The target is the protein component of ribonuclease P from Planctomycetota.

Target sequence: MNDTIHTNTSLKKEQRLRKRKDFEKVFEEGTVFRCKNLNAYVLPNSLDFSRIGLVTGKKVGHAVERNRIRRLLRECFRLNKALLGPGLDVVLVAKKGFPTTFSGAEEEFKRLIGRLKIQRKSG

Starting nanobody, numbered sequentially along the chain: QVQLQESGGGLVQPGGSLRLSCAASGSTSSIYLTGWYRQAPGKQRELVAAIDIIGGTDYADSVKGRFTISRDNAKNTVYLQMNSLKPEDTAVYYCTADTFRDGGEYWGQGTQVTVSS

The two are predicted to dock like this:
């Protein structure tokens, strides 16, 4: 049993981007961080928590594959919310070639988060 | 928990070289990102170089071609080789590490690098 799962691994409704307007704002105004098979668009918000949106493009694969990728990314986010910290609206966009295993998805997620951390440590 | 110990700073003439070391101890197996930041008096802290778990590197434009970050996993140590040093490289240099599971962010105490003629 993992203590991280026990304490802060739930994904509440308010931690999800739901409105089309919110996605559009993040795409228009956010900073993009690009990795091989995954991009993030990141926009500061005024909340004391971060929110996540998930997008899988049509070219990523069939509906079953896209649903699996969304589940993998949601799980990566749920288990690793501490890495992002508060105050961000983040839209994750999976690209063609994104892994369909948890270990592969988590590796891609780690690399993307590393890019965000590098930027956030400046100041 | 991770502890970081920098070494290798000092006084050097313009055009000279220094190699900084950052030894990590403690729970190092969860480190997924390490790097160097610097801060000169009155300026904001800025990225110098970073290296991720698969060896991907990122450098500030001002140091590209002059500085090289590298890692020795056997020694849990990250290095910053600084060549062709300039007075504007004068700063306190900080080693950092991030850990995956707890989202920990660790900083060394800093080491002074002074480049003066």
């Amino acid at each position: 049993m993992n203590d991280t799962i026990h304490t802060n691994t739930s994904l509440k409704k308010e931690q999800r981007l739901r409105k089309r307007k919110d996605f559009e704002k993040v795409f228009e105004e956010g900073t993009v961080f690009r990795c091989k098979n995954l991009n993030a668009y990141v926009l500061p918000n005024s909340l004391d928590f971060s929110r996540i949106g998930l997008v899988t493009g049509k070219k990523v694969g069939h509906a079953v594959e896209r649903n699996r990728i969304r589940r993998l990314l949601r799980e990566c986010f749920r288990l690793n919310k501490a890495l992002l910290g508060p105050g961000l609206d983040v839209v994750l966009v999976a690209k063609k070639g994104f892994p369909t295993t948890f270990s592969g998805a988590e590796e891609e997620f780690k690399r993307l988060i590393g890019r965000l951390k590098i930027q956030r440590k400046s100041g | 928990q991770v502890q970081l110990q920098e070494s290798g700073g000092g006084l050097v003439q313009p055009g000279g070289s220094l190699r900084l070391s950052c030894a990590a101890s403690g729970s190092t197996s969860s480190i997924y990102l390490t790097g160097w930041y610097r801060q000169a008096p009155g300026k904001q802290r800025e990225l110098v170089a970073a290296i991720d778990i698969i060896g991907g590197t990122d450098y500030a434009d001002s140091v590209k071609g002059r500085f090289t970050i590298s890692r020795d996993n056997a020694k849990n140590t990250v290095y910053l080789q600084m060549n062709s040093l300039k007075p504007e490289d004068t700063a306190v240099y900080y080693c950092t590490a991030d850990t995956f599971r707890d989202g920990g962010e660790y900083w060394g105490q800093g080491t002074q690098v002074t480049v003066s003629s």

Nothing here has been assayed: all structures and effects on binding are a model's predictions.

The first variant changes A50->R in the binder's CDR2, and predicted affinity falls sharply. A50 rests against the target's I118, whereas the arginine variant cannot be placed with confidence. A long, charged side chain probably fits poorly in a spot where a methyl group meets a hydrophobic residue.

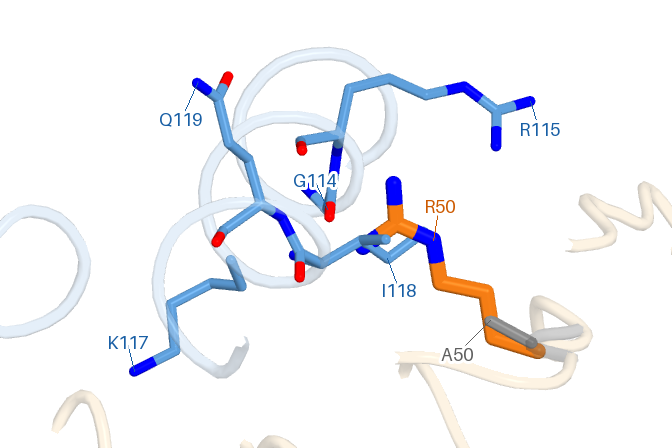
A50->R, overlaid on the earlier pose near G114, R115, K117 and I118, with the old side chain gray, the new one orange and target residues blue. The close-ups each come from a single predicted structure, whose polar contacts are dashed; the text counts only contacts that most of the models share.

With R101->T in CDR3, predicted binding is greatly reduced. R101 has no consistent partner on the target in the starting design, yet threonine leaves the binding mode uncertain. The contacts do not explain the loss.

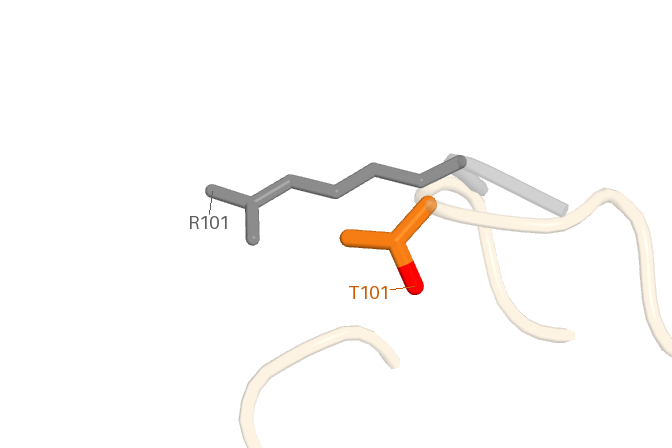
R101->T, overlaid on the earlier pose, with no target residue near enough to draw.

The change F100->A, also in CDR3, lowers predicted affinity. The phenylalanine ring lies against the target's N80, L83, E106 and K110, and no reliable pose emerges without it. Alanine is presumably too small to cover this patch.

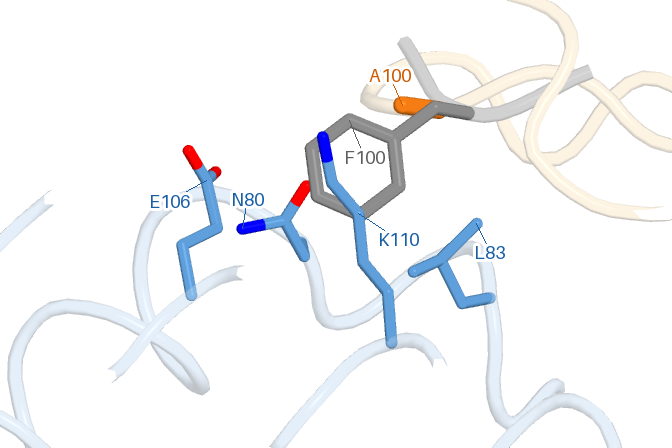
F100->A beside the target's N80, L83, E106 and K110.

Combining L33->I in CDR1 with D58->S in CDR2 reduces predicted binding markedly. L33 sits against the target's G114 and I118, while D58 only grazes R115 and I118. The variant has no dependable pose. Moving the side chain's branch point at position 33 may spoil a close fit, but the effects of the two changes cannot be separated.

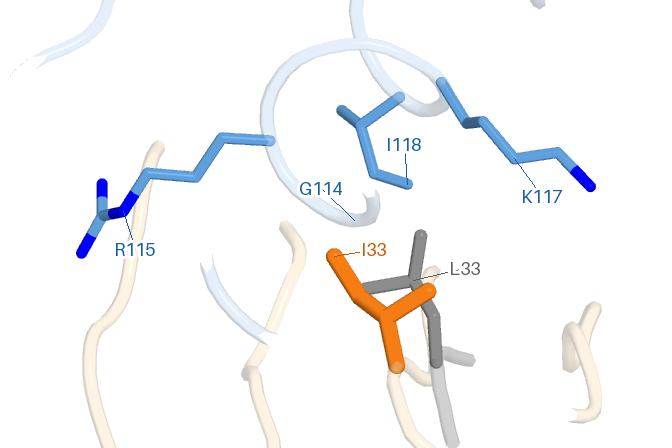
L33->I near the target's G114, R115, K117 and I118.

Predicted affinity falls with E105->D in CDR3. The glutamate forms a salt bridge with the target's K117 and lies along K121, and with aspartate the pose becomes uncertain. The charge is the same but the side chain is a methylene shorter, which suggests that reach matters here.

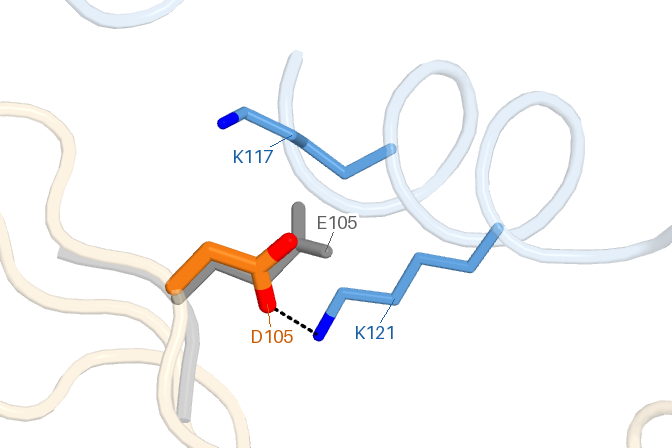
E105->D with the target's K117 and K121.

When T96->Q in CDR3 accompanies E105->D, predicted binding is severely reduced. T96 hydrogen-bonds to the target's K121, and again the variant finds no settled position. Since the loss exceeds that of E105->D alone, the longer glutamine probably does harm of its own, perhaps by crowding the lysine.

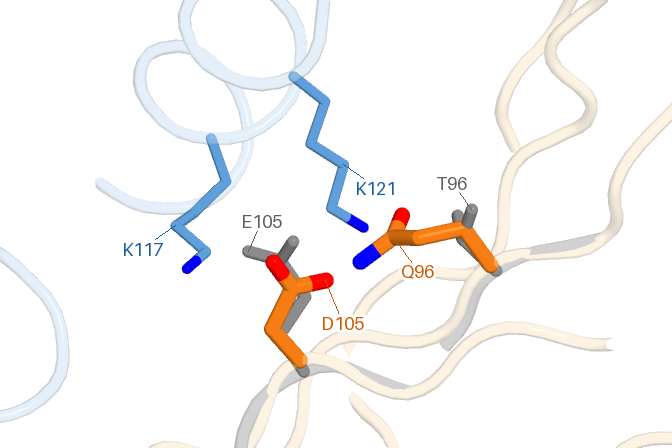
T96->Q and E105->D, overlaid on the earlier pose at K117 and K121.

The next variant carries Y32->F in CDR1, and predicted binding is improved. Both rings lie against the target's L83, so the contacts do not account for the gain. One possibility is that this nonpolar spot suits a ring with no hydroxyl to strip of water. This variant becomes the running best.

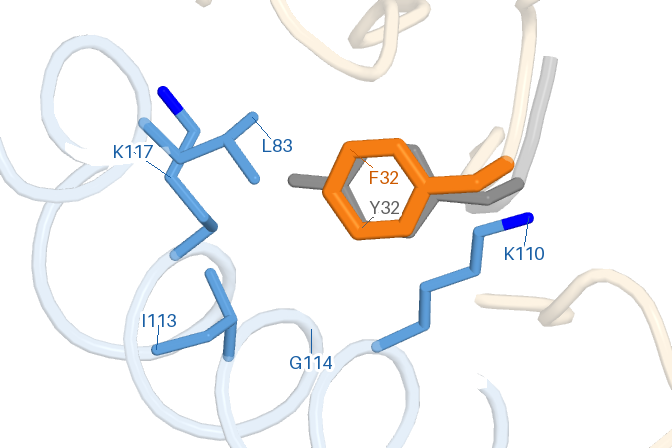
Y32->F among the target's L83, K110, I113, G114 and K117.

Making D98->N and D102->Y together in CDR3 causes a steep fall in predicted affinity. D98 forms salt bridges with the target's K117 and K121, whereas D102 merely brushes T7 and A82. The variant cannot be positioned reliably. Neutral asparagine cannot form salt bridges, which makes it the likelier cause, though the tyrosine may contribute.

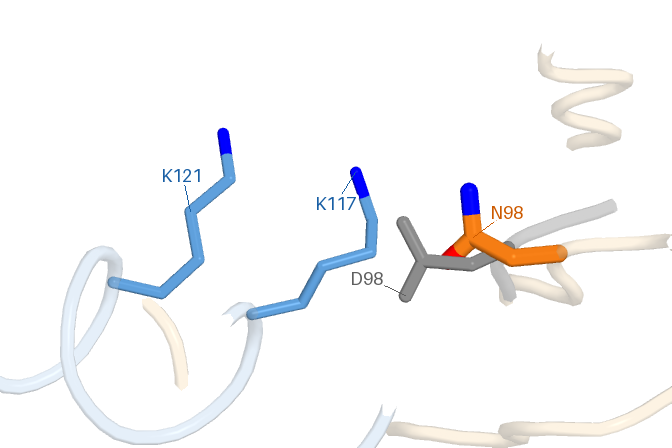
D98->N facing the target's K117 and K121.

With D52->L in CDR2, predicted affinity rises. The aspartate makes only glancing contact with the target's R111, while leucine settles against G114. The binder's F32 also reaches G114, and its I54 gains contact with K110. Glycine leaves the face of a helix exposed, and a nonpolar side chain probably covers it better than a carboxylate does. L52 joins F32 in the running best.

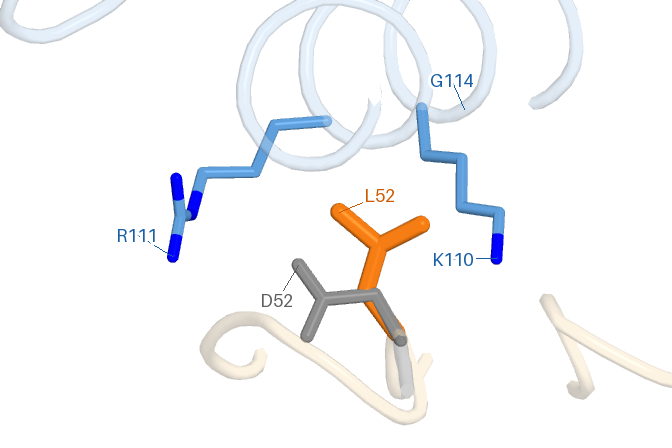
D52->L near the target's K110, R111 and G114.

Predicted binding is strongly reduced by E105->L. In the running best, E105 lies against the target's K121 without a steady salt bridge, yet leucine leaves the pose in doubt. Taken with the aspartate result, this suggests that both the length and the charge of glutamate suit these lysine-rich surroundings.

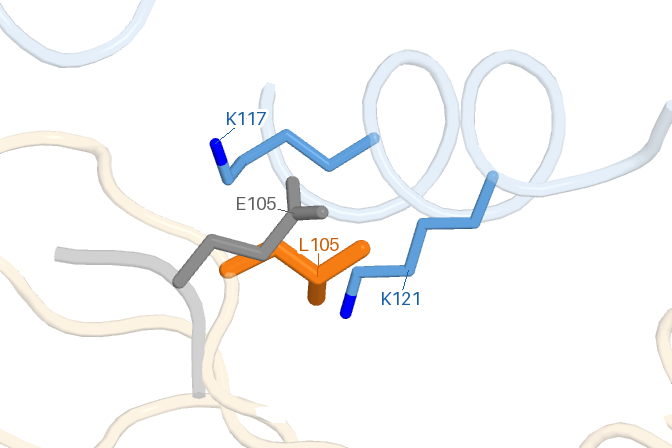
E105->L, overlaid on the earlier pose beside K117 and K121.

Changing G104->R in CDR3 lowers predicted affinity. Neither residue makes a lasting contact with the target, so the contacts offer no explanation. The loop may need glycine's flexibility, or extra positive charge may be unwelcome near a basic surface.

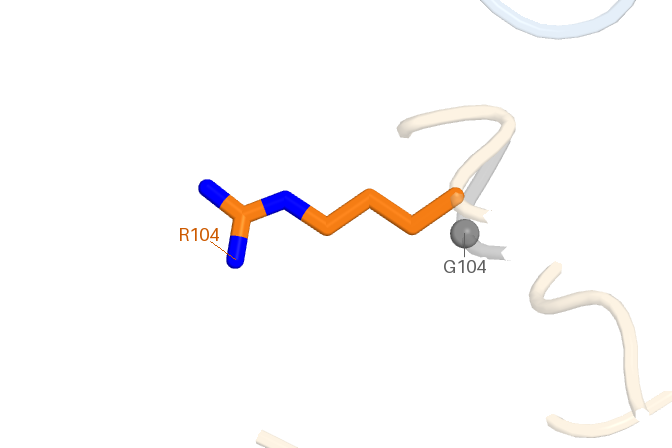
G104->R, with no target residue within drawing range.

For I54->W in CDR2, predicted binding is reduced. Tryptophan keeps isoleucine's contacts with the target's E107 and K110, but the backbone hydrogen bond to R111 disappears, as does the contact between the binder's L52 and the target's G114. The bulky ring may nudge the loop away from the helix.

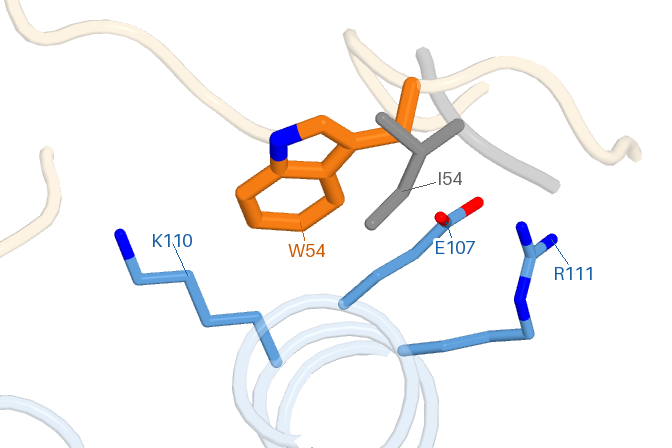
I54->W beside the target's E107, K110 and R111.

A variant pairing D58->N with D98->S shows a large drop in predicted affinity. D58 hardly reaches the target's I118, but D98 holds the salt bridges to K117 and K121, and no trustworthy pose remains. Both variants that neutralize D98 fare badly, which points to its charge, although each also carries another change.

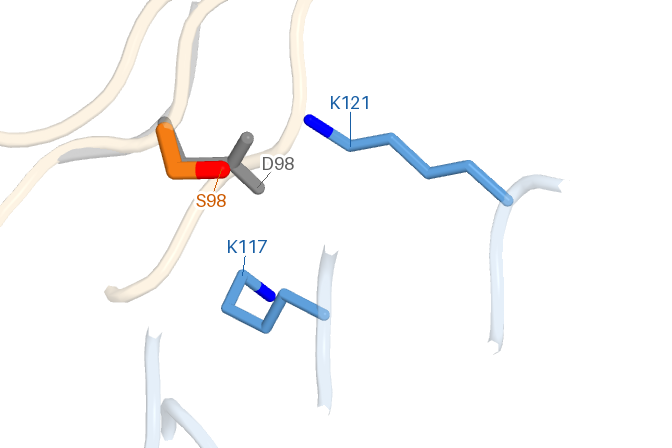
D98->S, overlaid on the earlier pose at K117 and K121.

With D58->R and F100->L, predicted affinity falls. R58 reaches the target's R115 and I118, but in doing so brings its positive charge close to that of R115. L100 retains K110 and gives up N80, L83 and E106. The binder's G55 gains a backbone hydrogen bond to R111, while F32 and L52 lose G114 and I54 loses K110. Repulsion and poorer coverage could each be responsible.

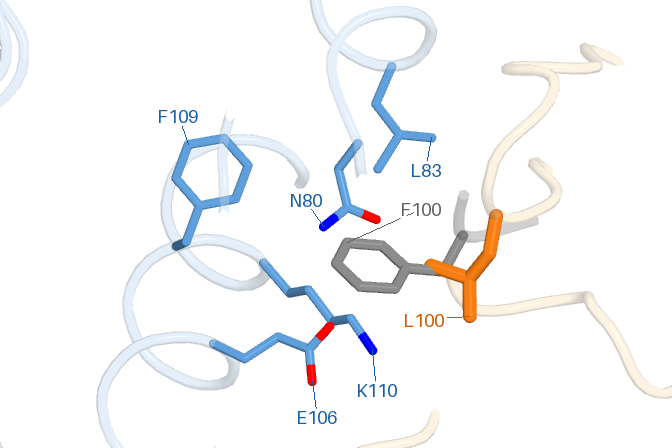
F100->L near the target's N80, L83, E106, F109 and K110.

The change R101->P reduces predicted binding. In the running best, R101 forms a salt bridge with the target's E106 and a backbone hydrogen bond with N80, whereas proline only skims L79, N80, A82 and L83. The binder also loses the contacts of L52 with G114 and I54 with K110, and the hydrogen bond from T96 to K121. Proline lacks both the charge and a backbone NH, and may reshape the loop. Threonine also fares badly here, so arginine itself appears useful.

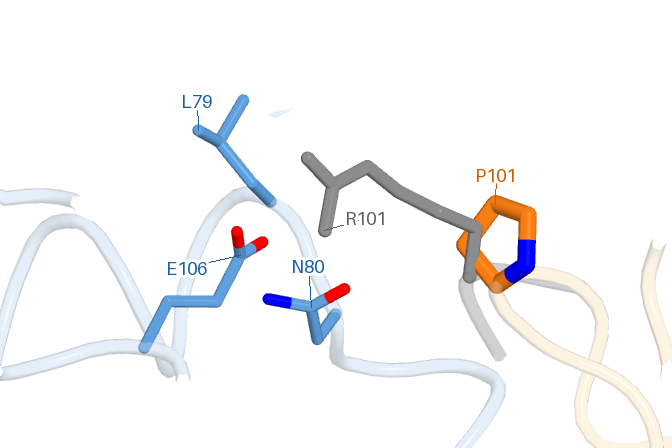
R101->P with the target's L79, N80 and E106.

Predicted affinity falls substantially when F32->Y is combined with F100->A. F32 touches the target's L83, K110 and G114, of which tyrosine keeps only L83, and A100 makes just faint contact with A82 and L83. The binder's Y37 gains contact with I118, but L52 leaves G114, and the hydrogen bonds from T96 to K121 and R101 to N80 are lost. The result agrees with the earlier single changes, which favor phenylalanine at both positions.

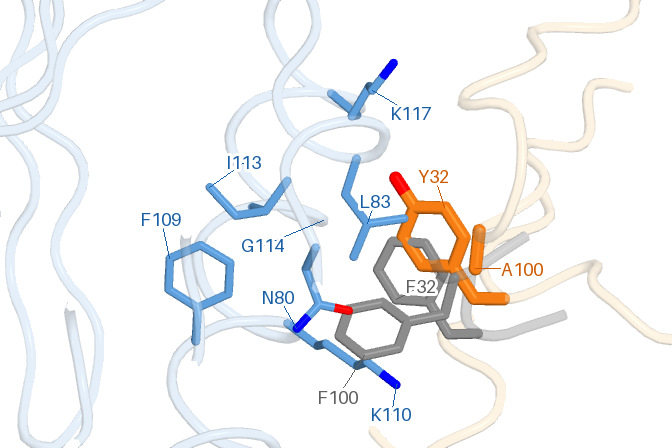
F32->Y and F100->A around the target's N80, L83, K110 and G114.

The next variant makes L52->I and I54->H in CDR2, and predicted binding is improved. Where leucine touches only the target's G114, isoleucine spreads across R111, G114, R115 and I118. H54 keeps the backbone hydrogen bond to R111 but gives up E107 and K110, and the binder's L33 loses G114. The broader fit of I52 is a plausible source of the gain, but neither change is tested alone. Both enter the running best.

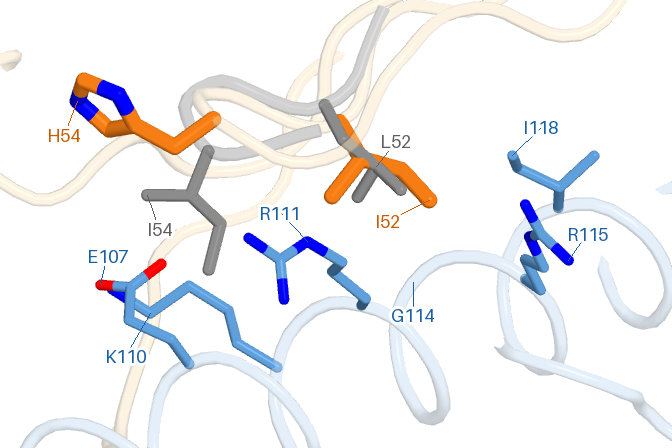
L52->I and I54->H near the target's E107, K110, R111, G114, R115 and I118.

With H54->W, predicted affinity falls. The backbone hydrogen bond to the target's R111 survives, so the contacts do not show why. Tryptophan now trails both isoleucine and histidine at this position, which suggests that its bulk is a poor fit.

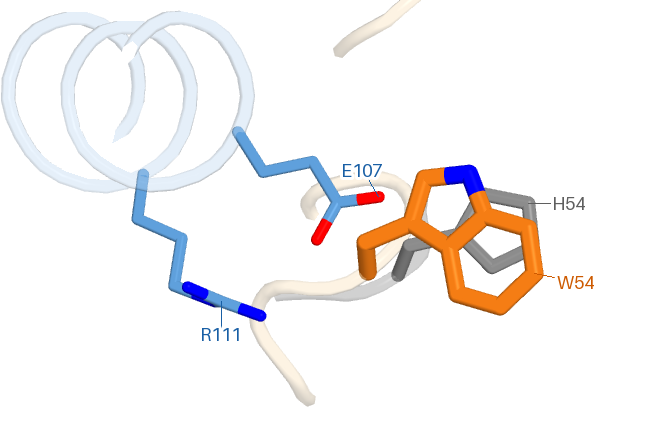
H54->W beside the target's E107 and R111.

The best design overall carries Y32->F, D52->I and I54->H. Its predicted binding is greatly improved over the start, and the modelled interface is moderately confident.

Final sequence: QVQLQESGGGLVQPGGSLRLSCAASGSTSSIFLTGWYRQAPGKQRELVAAIIIHGGTDYADSVKGRFTISRDNAKNTVYLQMNSLKPEDTAVYYCTADTFRDGGEYWGQGTQVTVSS

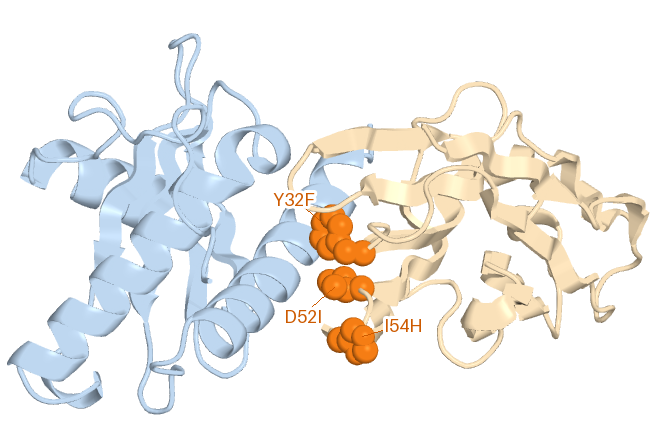
The final complex, with the target pale blue, the binder pale orange and the side chains that differ from the start as orange spheres.

Against this target, the predictions favor nonpolar cover for the helical surface around G114 and I118. The binder supplies it with I52, L33, L47 and a small residue at position 50, while F32, preferred to tyrosine, spans the target's L83, K110 and G114. In CDR3, the full aromatic ring of F100 covers the target's N80, L83, E106 and K110. Position 54 hydrogen-bonds to R111 through its backbone and accommodates histidine or isoleucine.

The predictions also favor complementary charges in CDR3: D98 for the target's K117 and K121, R101 for its E106, and glutamate at position 105, which joins the short, hydrogen-bonding T96 around K121. The binder's framework completes the modelled interface, though no variant tests it. Y37 and R45 hydrogen-bond to the backbone of the target's I118, K121 and G123, W107 lies against K121, and Q44 touches G123.

The changes to avoid, on these predictions, are arginine at binder position 50 or 104, tryptophan at 54, a smaller side chain at 100, loss of the arginine at 101, and a shorter or nonpolar residue at 105. Neutralizing D98, lengthening T96 and placing positive charge at 58 also look unfavorable, though these are seen only in combination with other changes.